User: The target is a DUF4143 domain-containing protein from Hyphomicrobium: MTLLMREIMVALTGKRFPLEDEKATQSAIWDVFRFQTVYGASREVRVAGGIIDFLIDDVGIEVKIKGQAASIMRQLRAYADEPAISGLILVTSKPVALGPTIGGKPVAVFDMARAWL

The starting design is a 64-residue minibinder: PGKKVTKNRLDFLRTANDLLARARRRIAEGGVSGERMRELEEEERILEIIIPRYLERLPRAVAA

Structure prediction before any mutation:
């Protein structure tokens, strides 16, 4: 996990995000990122594999509340092909087991339910 | 919007300091695998880099 990825994980830690509506969740997370001024943040960025929810420097962040683990993994693997992305964070309300890398790039999982603890 | 930036930085620092304190306690307690100990020490090192960067971004009146 890179220094920036850990910084992003800390920025999300201890915050309460809505867990029932993915758009509301994304808006709440965007409020964290847009007011964190150490690195610029963008949302809904076209990259290899589609449109990723957030990009901060070279770290891609995808929010998933619904969907099967296999579908999520395919999407993350597709994002890992993007040259502008050097690391990925999955922000989720479900337990998802990921290895430490996807496509040779570091990956991390932020479990929004555990941020309440 | 400047007030929200300052609030977010203070919230970040509170969280980061709590995580650093927890990491230091776990390191001091020991009784974990060598791999887990290396993870805790890396977390401590990373937080020790990150915290000063956010302190530098606070207004001086707030940081004092």
């Amino acid at each position: 996990m890179t220094l920036l990825m850990r910084e992003i994980m800390v920025a999300l830690t201890g915050k309460r995000f809505p867990l029932e509506d993915e758009k509301a969740t994304q808006s709440a997370i965007w409020d964290v990122f847009r007011f964190q001024t150490v690195y610029g943040a963008s949302r809904e960025v076209r990259v290899a594999g589609g449109i990723i929810d957030f990009l901060i420097d070279d770290v891609g962040i995808e929010v998933k509340i619904k969907g099967q683990a296999a579908s999520i993994m395919r999407q993350l693997r597709a994002y890992a092909d993007e040259p502008a992305i050097s690391g990925l964070i999955l922000v989720t309300s479900k337990p998802v087991a990921l290895g430490p890398t996807i496509g040779g790039k570091p990956v991390a999982v932020f479990d929004m339910a555990r941020a309440w603890l | 919007p400047g007030k929200k930036v300052t609030k977010n930085r203070l919230d970040f620092l509170r969280t980061a300091n709590d995580l650093l304190a927890r990491a230091r306690r776990r390191i001091a307690e020991g009784g974990v695998s060598g791999e887990r100990m290396r993870e805790l020490e890396e977390e401590e090192r990373i937080l020790e880099i990150i915290i000063p960067r956010y302190l530098e971004r606070l207004p001086r009146a707030v940081a004092a």

Where does it sit?

Advisor: Its first two helices lie against a target surface that includes helical residues L3, R6, E7, V10, A11, F35 and Q36, and loop residues T13, T37, V38 and Y39. All structures and substitution effects here are computed predictions, not measurements.

User: Is the R9Y+R36E+V62R variant predicted to retain less affinity than the starting design?

Advisor: No, about the same. In helix 1, binder R9 hydrogen-bonds to target T37. Tyrosine keeps that bond, reaches the backbone of target T37 and V38, and rests against Q36 and V38, without a net benefit in this combination. Binder positions 36 and 62 stay off the interface. The start remains the running best.

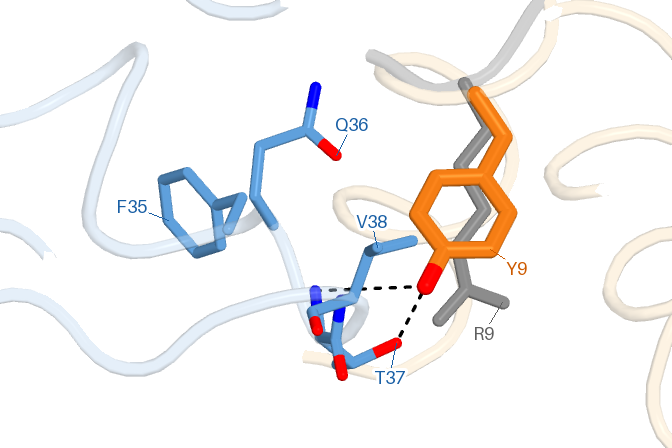
R9Y beside target F35, Q36, T37 and V38, with the old side chain gray, the new one orange and target residues blue. The close-ups each come from a single predicted structure, whose polar contacts are dashed; the description keeps to bonds found in a majority of the models.

User: Is R53Q modelled to bind more tightly or more loosely than the running best?

Advisor: Neither, so it is not kept. In helix 2, binder R53 forms a salt bridge with target E7 and a hydrogen bond to Y39, whereas glutamine only grazes target L3. Binder Y54 also loses its bond to target E7, but binder R57 now pairs with that carboxylate, which may compensate.

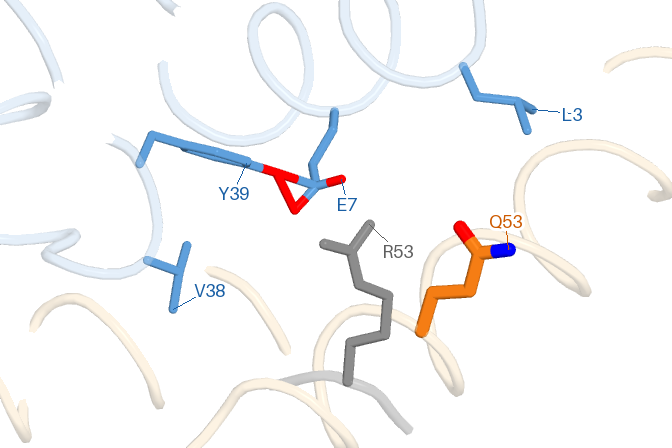
R53Q with target L3, E7, V38 and Y39.

User: Tell me whether K4I leaves predicted binding better or worse.

Advisor: Worse. Both side chains lie against target F35 from helix 1, but the salt bridge between binder R53 and target E7 disappears. A branched residue here may shift how the binder sits.

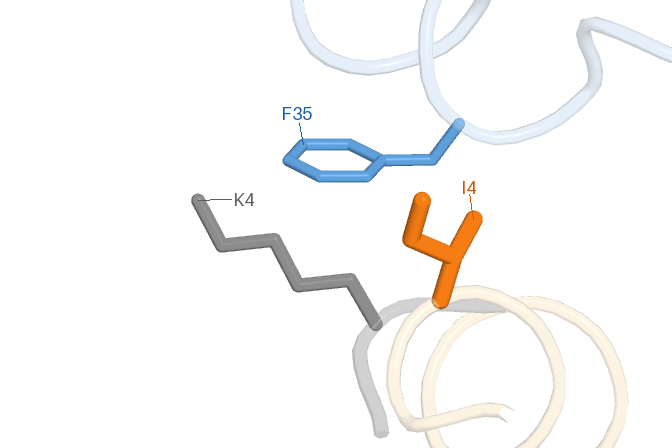
K4I beside target F35, with the old binder laid onto the new pose.

User: I need predicted binding at least as good as the running best. Does Y54H clear that bar?

Advisor: Yes, by a wide margin. In helix 2, binder Y54 hydrogen-bonds to target E7 and Q36 and leans on Q36 and V38. The smaller histidine only brushes target E7 and V38, so the contacts do not explain the gain. Y54H becomes the running best.

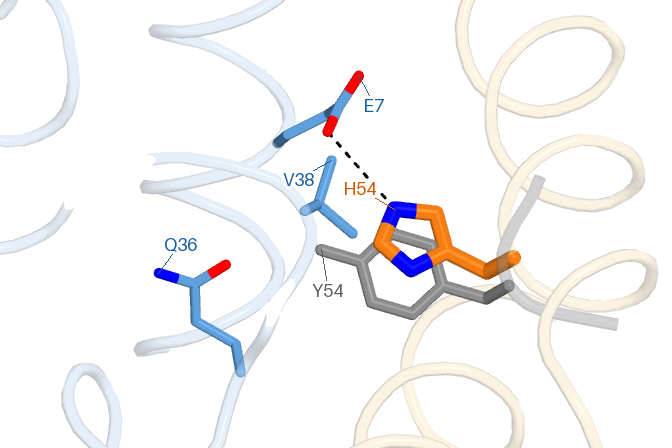
Y54H with target E7, Q36 and V38.

User: Is P59A expected to retain less affinity than that design?

Advisor: Yes, less. Alanine usually suits a helix better than proline, but neither has a lasting target contact at this helix 2 position, and the loss is unexplained.

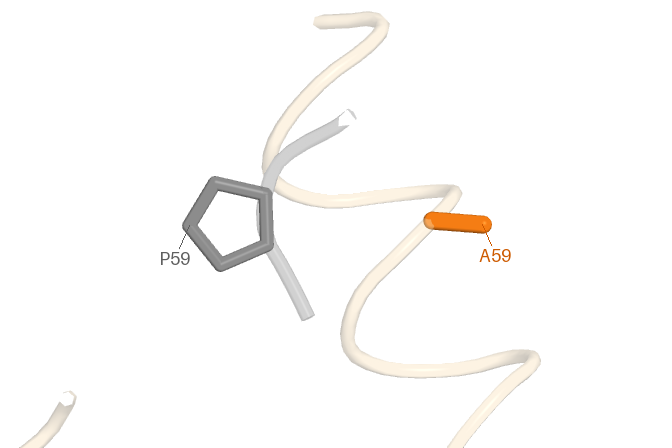
P59A, with the old binder laid onto the new pose and no target residue near enough to draw.

User: Does L19Y+R36E+L47M bind more tightly or more loosely in the prediction?

Advisor: About as well. In helix 1, binder Y19 keeps leucine's contacts with target V10 and T13 and adds R6. In helix 2, binder M47 settles against target R6 and V10, where leucine only skims V10. Binder position 36 stays uninvolved, while binder D11 and E43 gain salt bridges to target K15 and R6, respectively. Extra contacts need not help, and the running best stands.

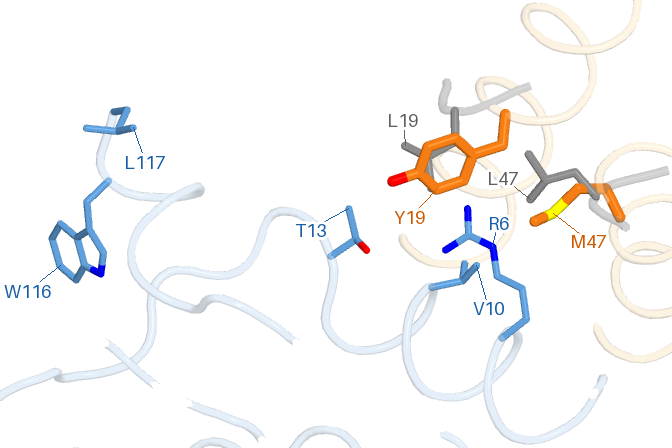
L19Y+L47M with target R6, V10, T13, W116 and L117.

User: Does R9Y alone leave computed binding better or worse?

Advisor: Far worse. Tyrosine retains the hydrogen bond to target T37 and adds packing and a backbone bond at V38, so the contacts offer no clear cause. Its earlier tolerance may depend on the accompanying substitutions or on binder Y54.

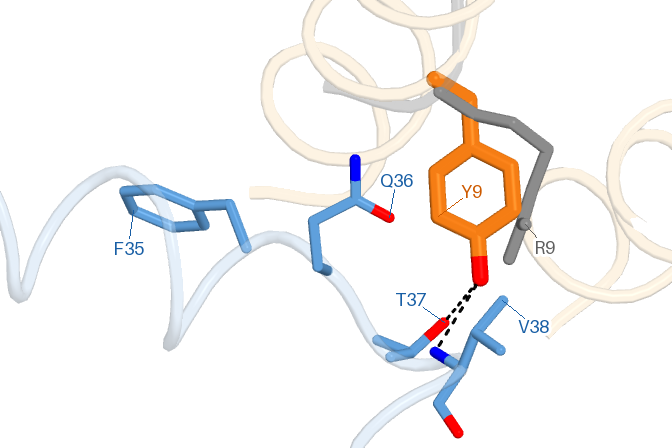
R9Y with target F35, Q36, T37 and V38.

User: Is V62R predicted to be at least as good as the running best?

Advisor: Yes, it matches it, and is not carried forward. Neither residue engages the target from this end of helix 2, though binder R53 gains a hydrogen bond to target Y39.

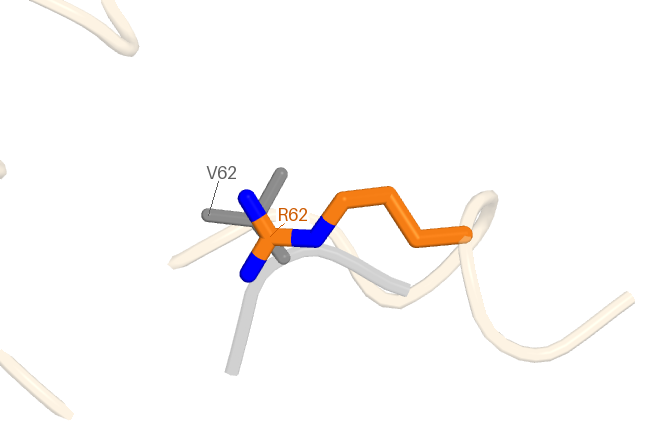
V62R, with the old binder laid onto the new pose and no target residue within drawing range.

User: Does E43I+L47K+I50N retain less predicted affinity?

Advisor: Yes, far less, and the binder cannot be placed reliably. In the running best's helix 2, I50 rests on target L3 and E7, binder L47 grazes target V10, and binder E43 has no stable partner. Polar residues may suit this largely nonpolar patch poorly, but no single substitution can be blamed.

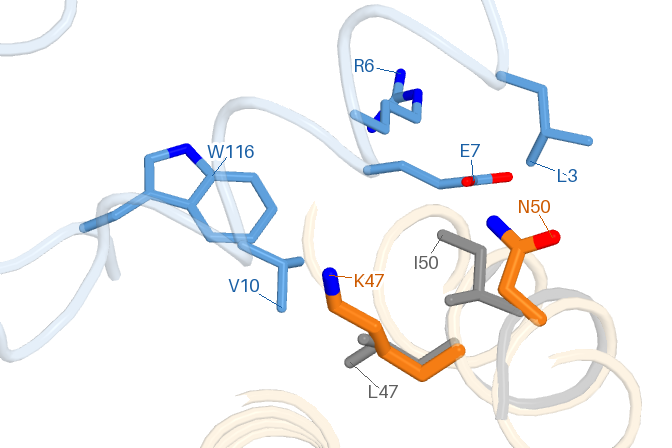
L47K+I50N laid onto the earlier design's pose, with target L3, R6, E7, V10 and W116.

User: Is E43L expected to bind more tightly or more loosely?

Advisor: Much more loosely. Neither side chain holds a steady target contact. Binder N8 and R22 gain bonds to the backbone of target F35 and L117, respectively, and binder E42 pairs with target R6, none of which accounts for the drop.

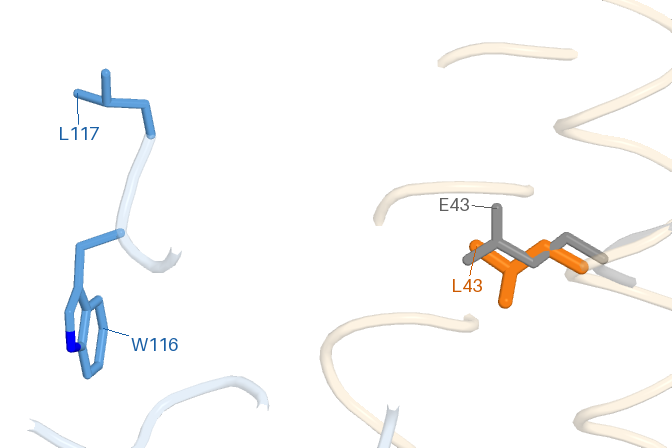
E43L with target W116 and L117.

User: Tell me whether K4S makes modelled binding better or worse.

Advisor: Far worse. Serine still touches target F35, but neighbouring binder V5 loses that ring. Since isoleucine also fares worse, lysine's long, flexible chain or its charge may matter.

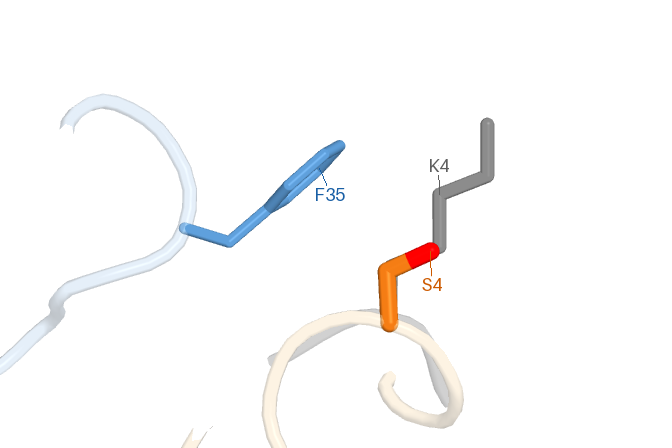
K4S beside target F35.

User: Does V5M+R9D+A23V at least match the running best in predicted binding?

Advisor: No, it falls far short. Binder V5 contacts target F35 and T37, whereas methionine holds neither, and binder K4 loses F35 too. Binder D9 keeps a hydrogen bond to target T37 and adds contacts with Q36 and the T37 backbone, while binder position 23 stays uninvolved. Lost packing around target F35 may outweigh the new contacts, though these helix 1 substitutions are not separated.

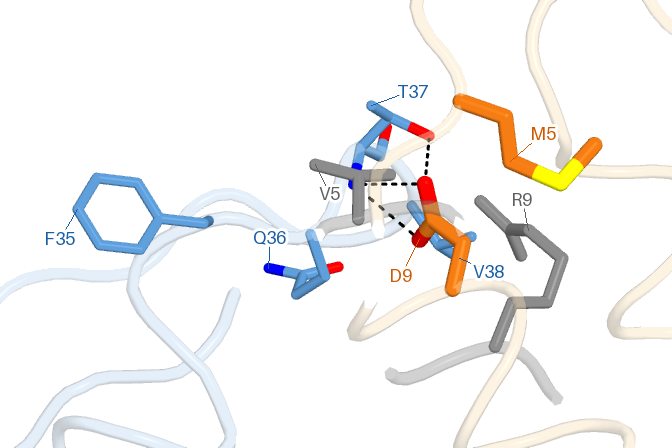
V5M+R9D with target F35, Q36, T37 and V38.

User: Is F12T computed to retain less affinity?

Advisor: Yes, much less, with no dependable bound arrangement. In helix 1, binder F12 covers target V10 and A11. Threonine is probably too small to cover that nonpolar surface.

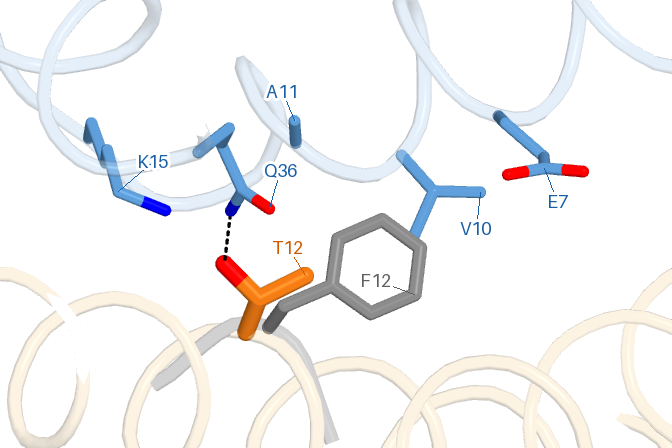
F12T with target E7, V10, A11, K15 and Q36.

User: Is R36E+H54Y+P59A predicted to bind more tightly or more loosely?

Advisor: More tightly, and it becomes the running best. Restored binder Y54 hydrogen-bonds to target Q36 and lies against Q36 and V38, replacing histidine's glancing contacts. Binder positions 36 and 59 remain off the interface. Binder R9 gains a bond to the target Q36 backbone, and binder D11 pairs with target K15, although binder K7 brings a like charge nearby. Binder L19 loses target V10, and binder I46 and I50 lose target L3. Earlier single substitutions favor histidine and proline, so the effects appear to depend on one another.

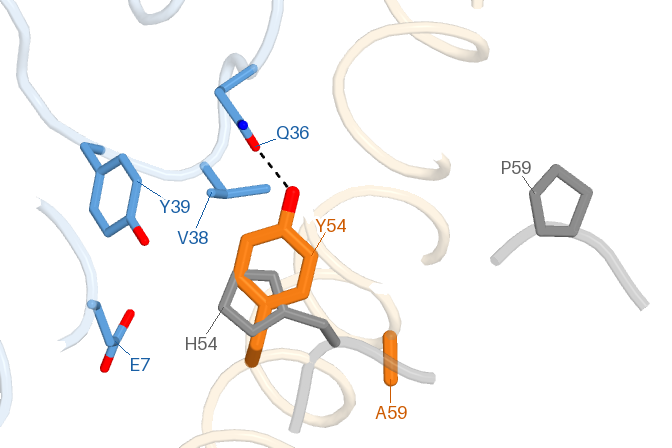
H54Y+P59A with target E7, Q36, V38 and Y39.

User: Does F12A leave expected binding better or worse than that design?

Advisor: Far worse. The binder's ring spans target E7, V10 and A11, while alanine scarcely reaches target V10 and Q36. Binder N8 and R9 also lose hydrogen bonds to target Q36. As with threonine, missing bulk is the likely cause.

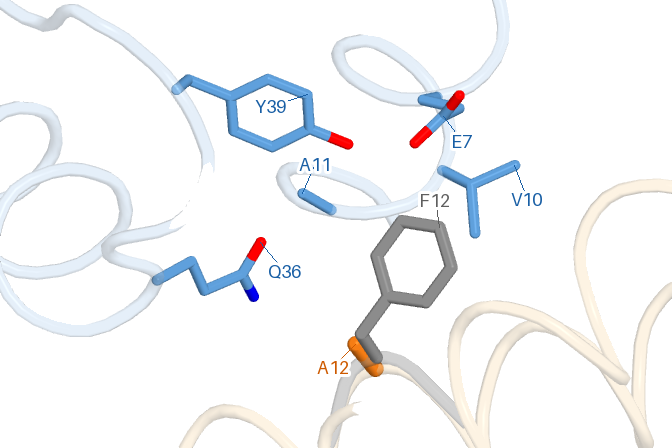
F12A with target E7, V10, A11, Q36 and Y39.

User: Does V5W meet the running best's predicted strength?

Advisor: No, it falls well below. Binder V5 touches target F35, while tryptophan spreads across target R34, F35, Q36 and T37, and binder R9 loses its bond to the target Q36 backbone. The large ring may disturb the fit along this stretch.

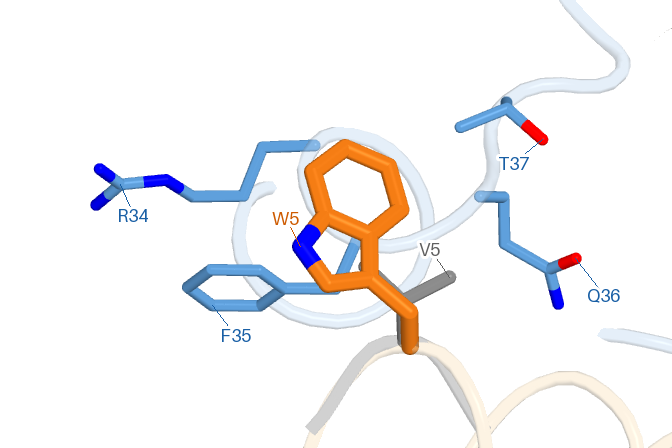
V5W with target R34, F35, Q36 and T37.

User: Which design is best overall?

Advisor: The one carrying R36E+P59A, with tyrosine back at position 54: PGKKVTKNRLDFLRTANDLLARARRRIAEGGVSGEEMRELEEEERILEIIIPRYLERLARAVAA

Its interface is confidently modelled, and it is predicted to bind far better than the start. Neither changed residue steadily contacts the target, so the benefit is presumably indirect.

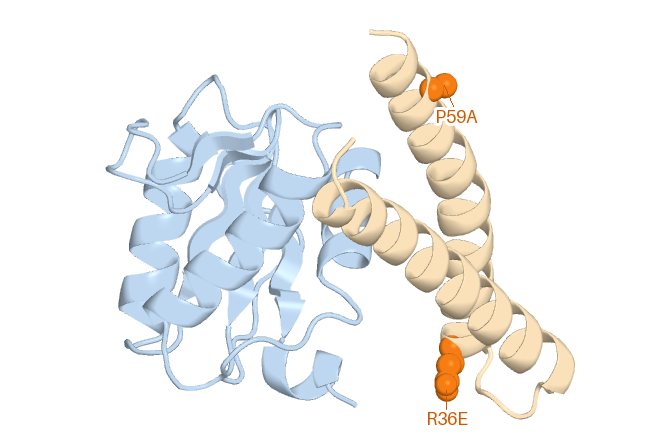
The final complex, with the target pale blue, the binder pale orange and the R36E+P59A side chains as orange spheres.

User: What does this target want from a binder?

Advisor: In helix 1, the predictions favor a large nonpolar side chain like F12 over target V10 and A11, and the binder's long K4 and compact V5 against target F35. Binder N8 and R9 supply hydrogen bonds around target Q36 and T37, and acidic binder D11 meets target K15.

In helix 2, the favored design sets nonpolar I46, I49 and I50 along the target's L3 to V10 stretch. Binder R53 and R57 offer positive charge to target E7, though R53 appears replaceable in the starting design. Binder position 54, near target V38, takes tyrosine or histidine depending on the surrounding sequence.

The predictions disfavor shrinking binder F12, putting isoleucine or serine at 4, tryptophan at 5 or leucine at 43, and the combination that makes 47 and 50 polar. Added contacts alone are a poor guide, so each substitution needs judging in the sequence that carries it.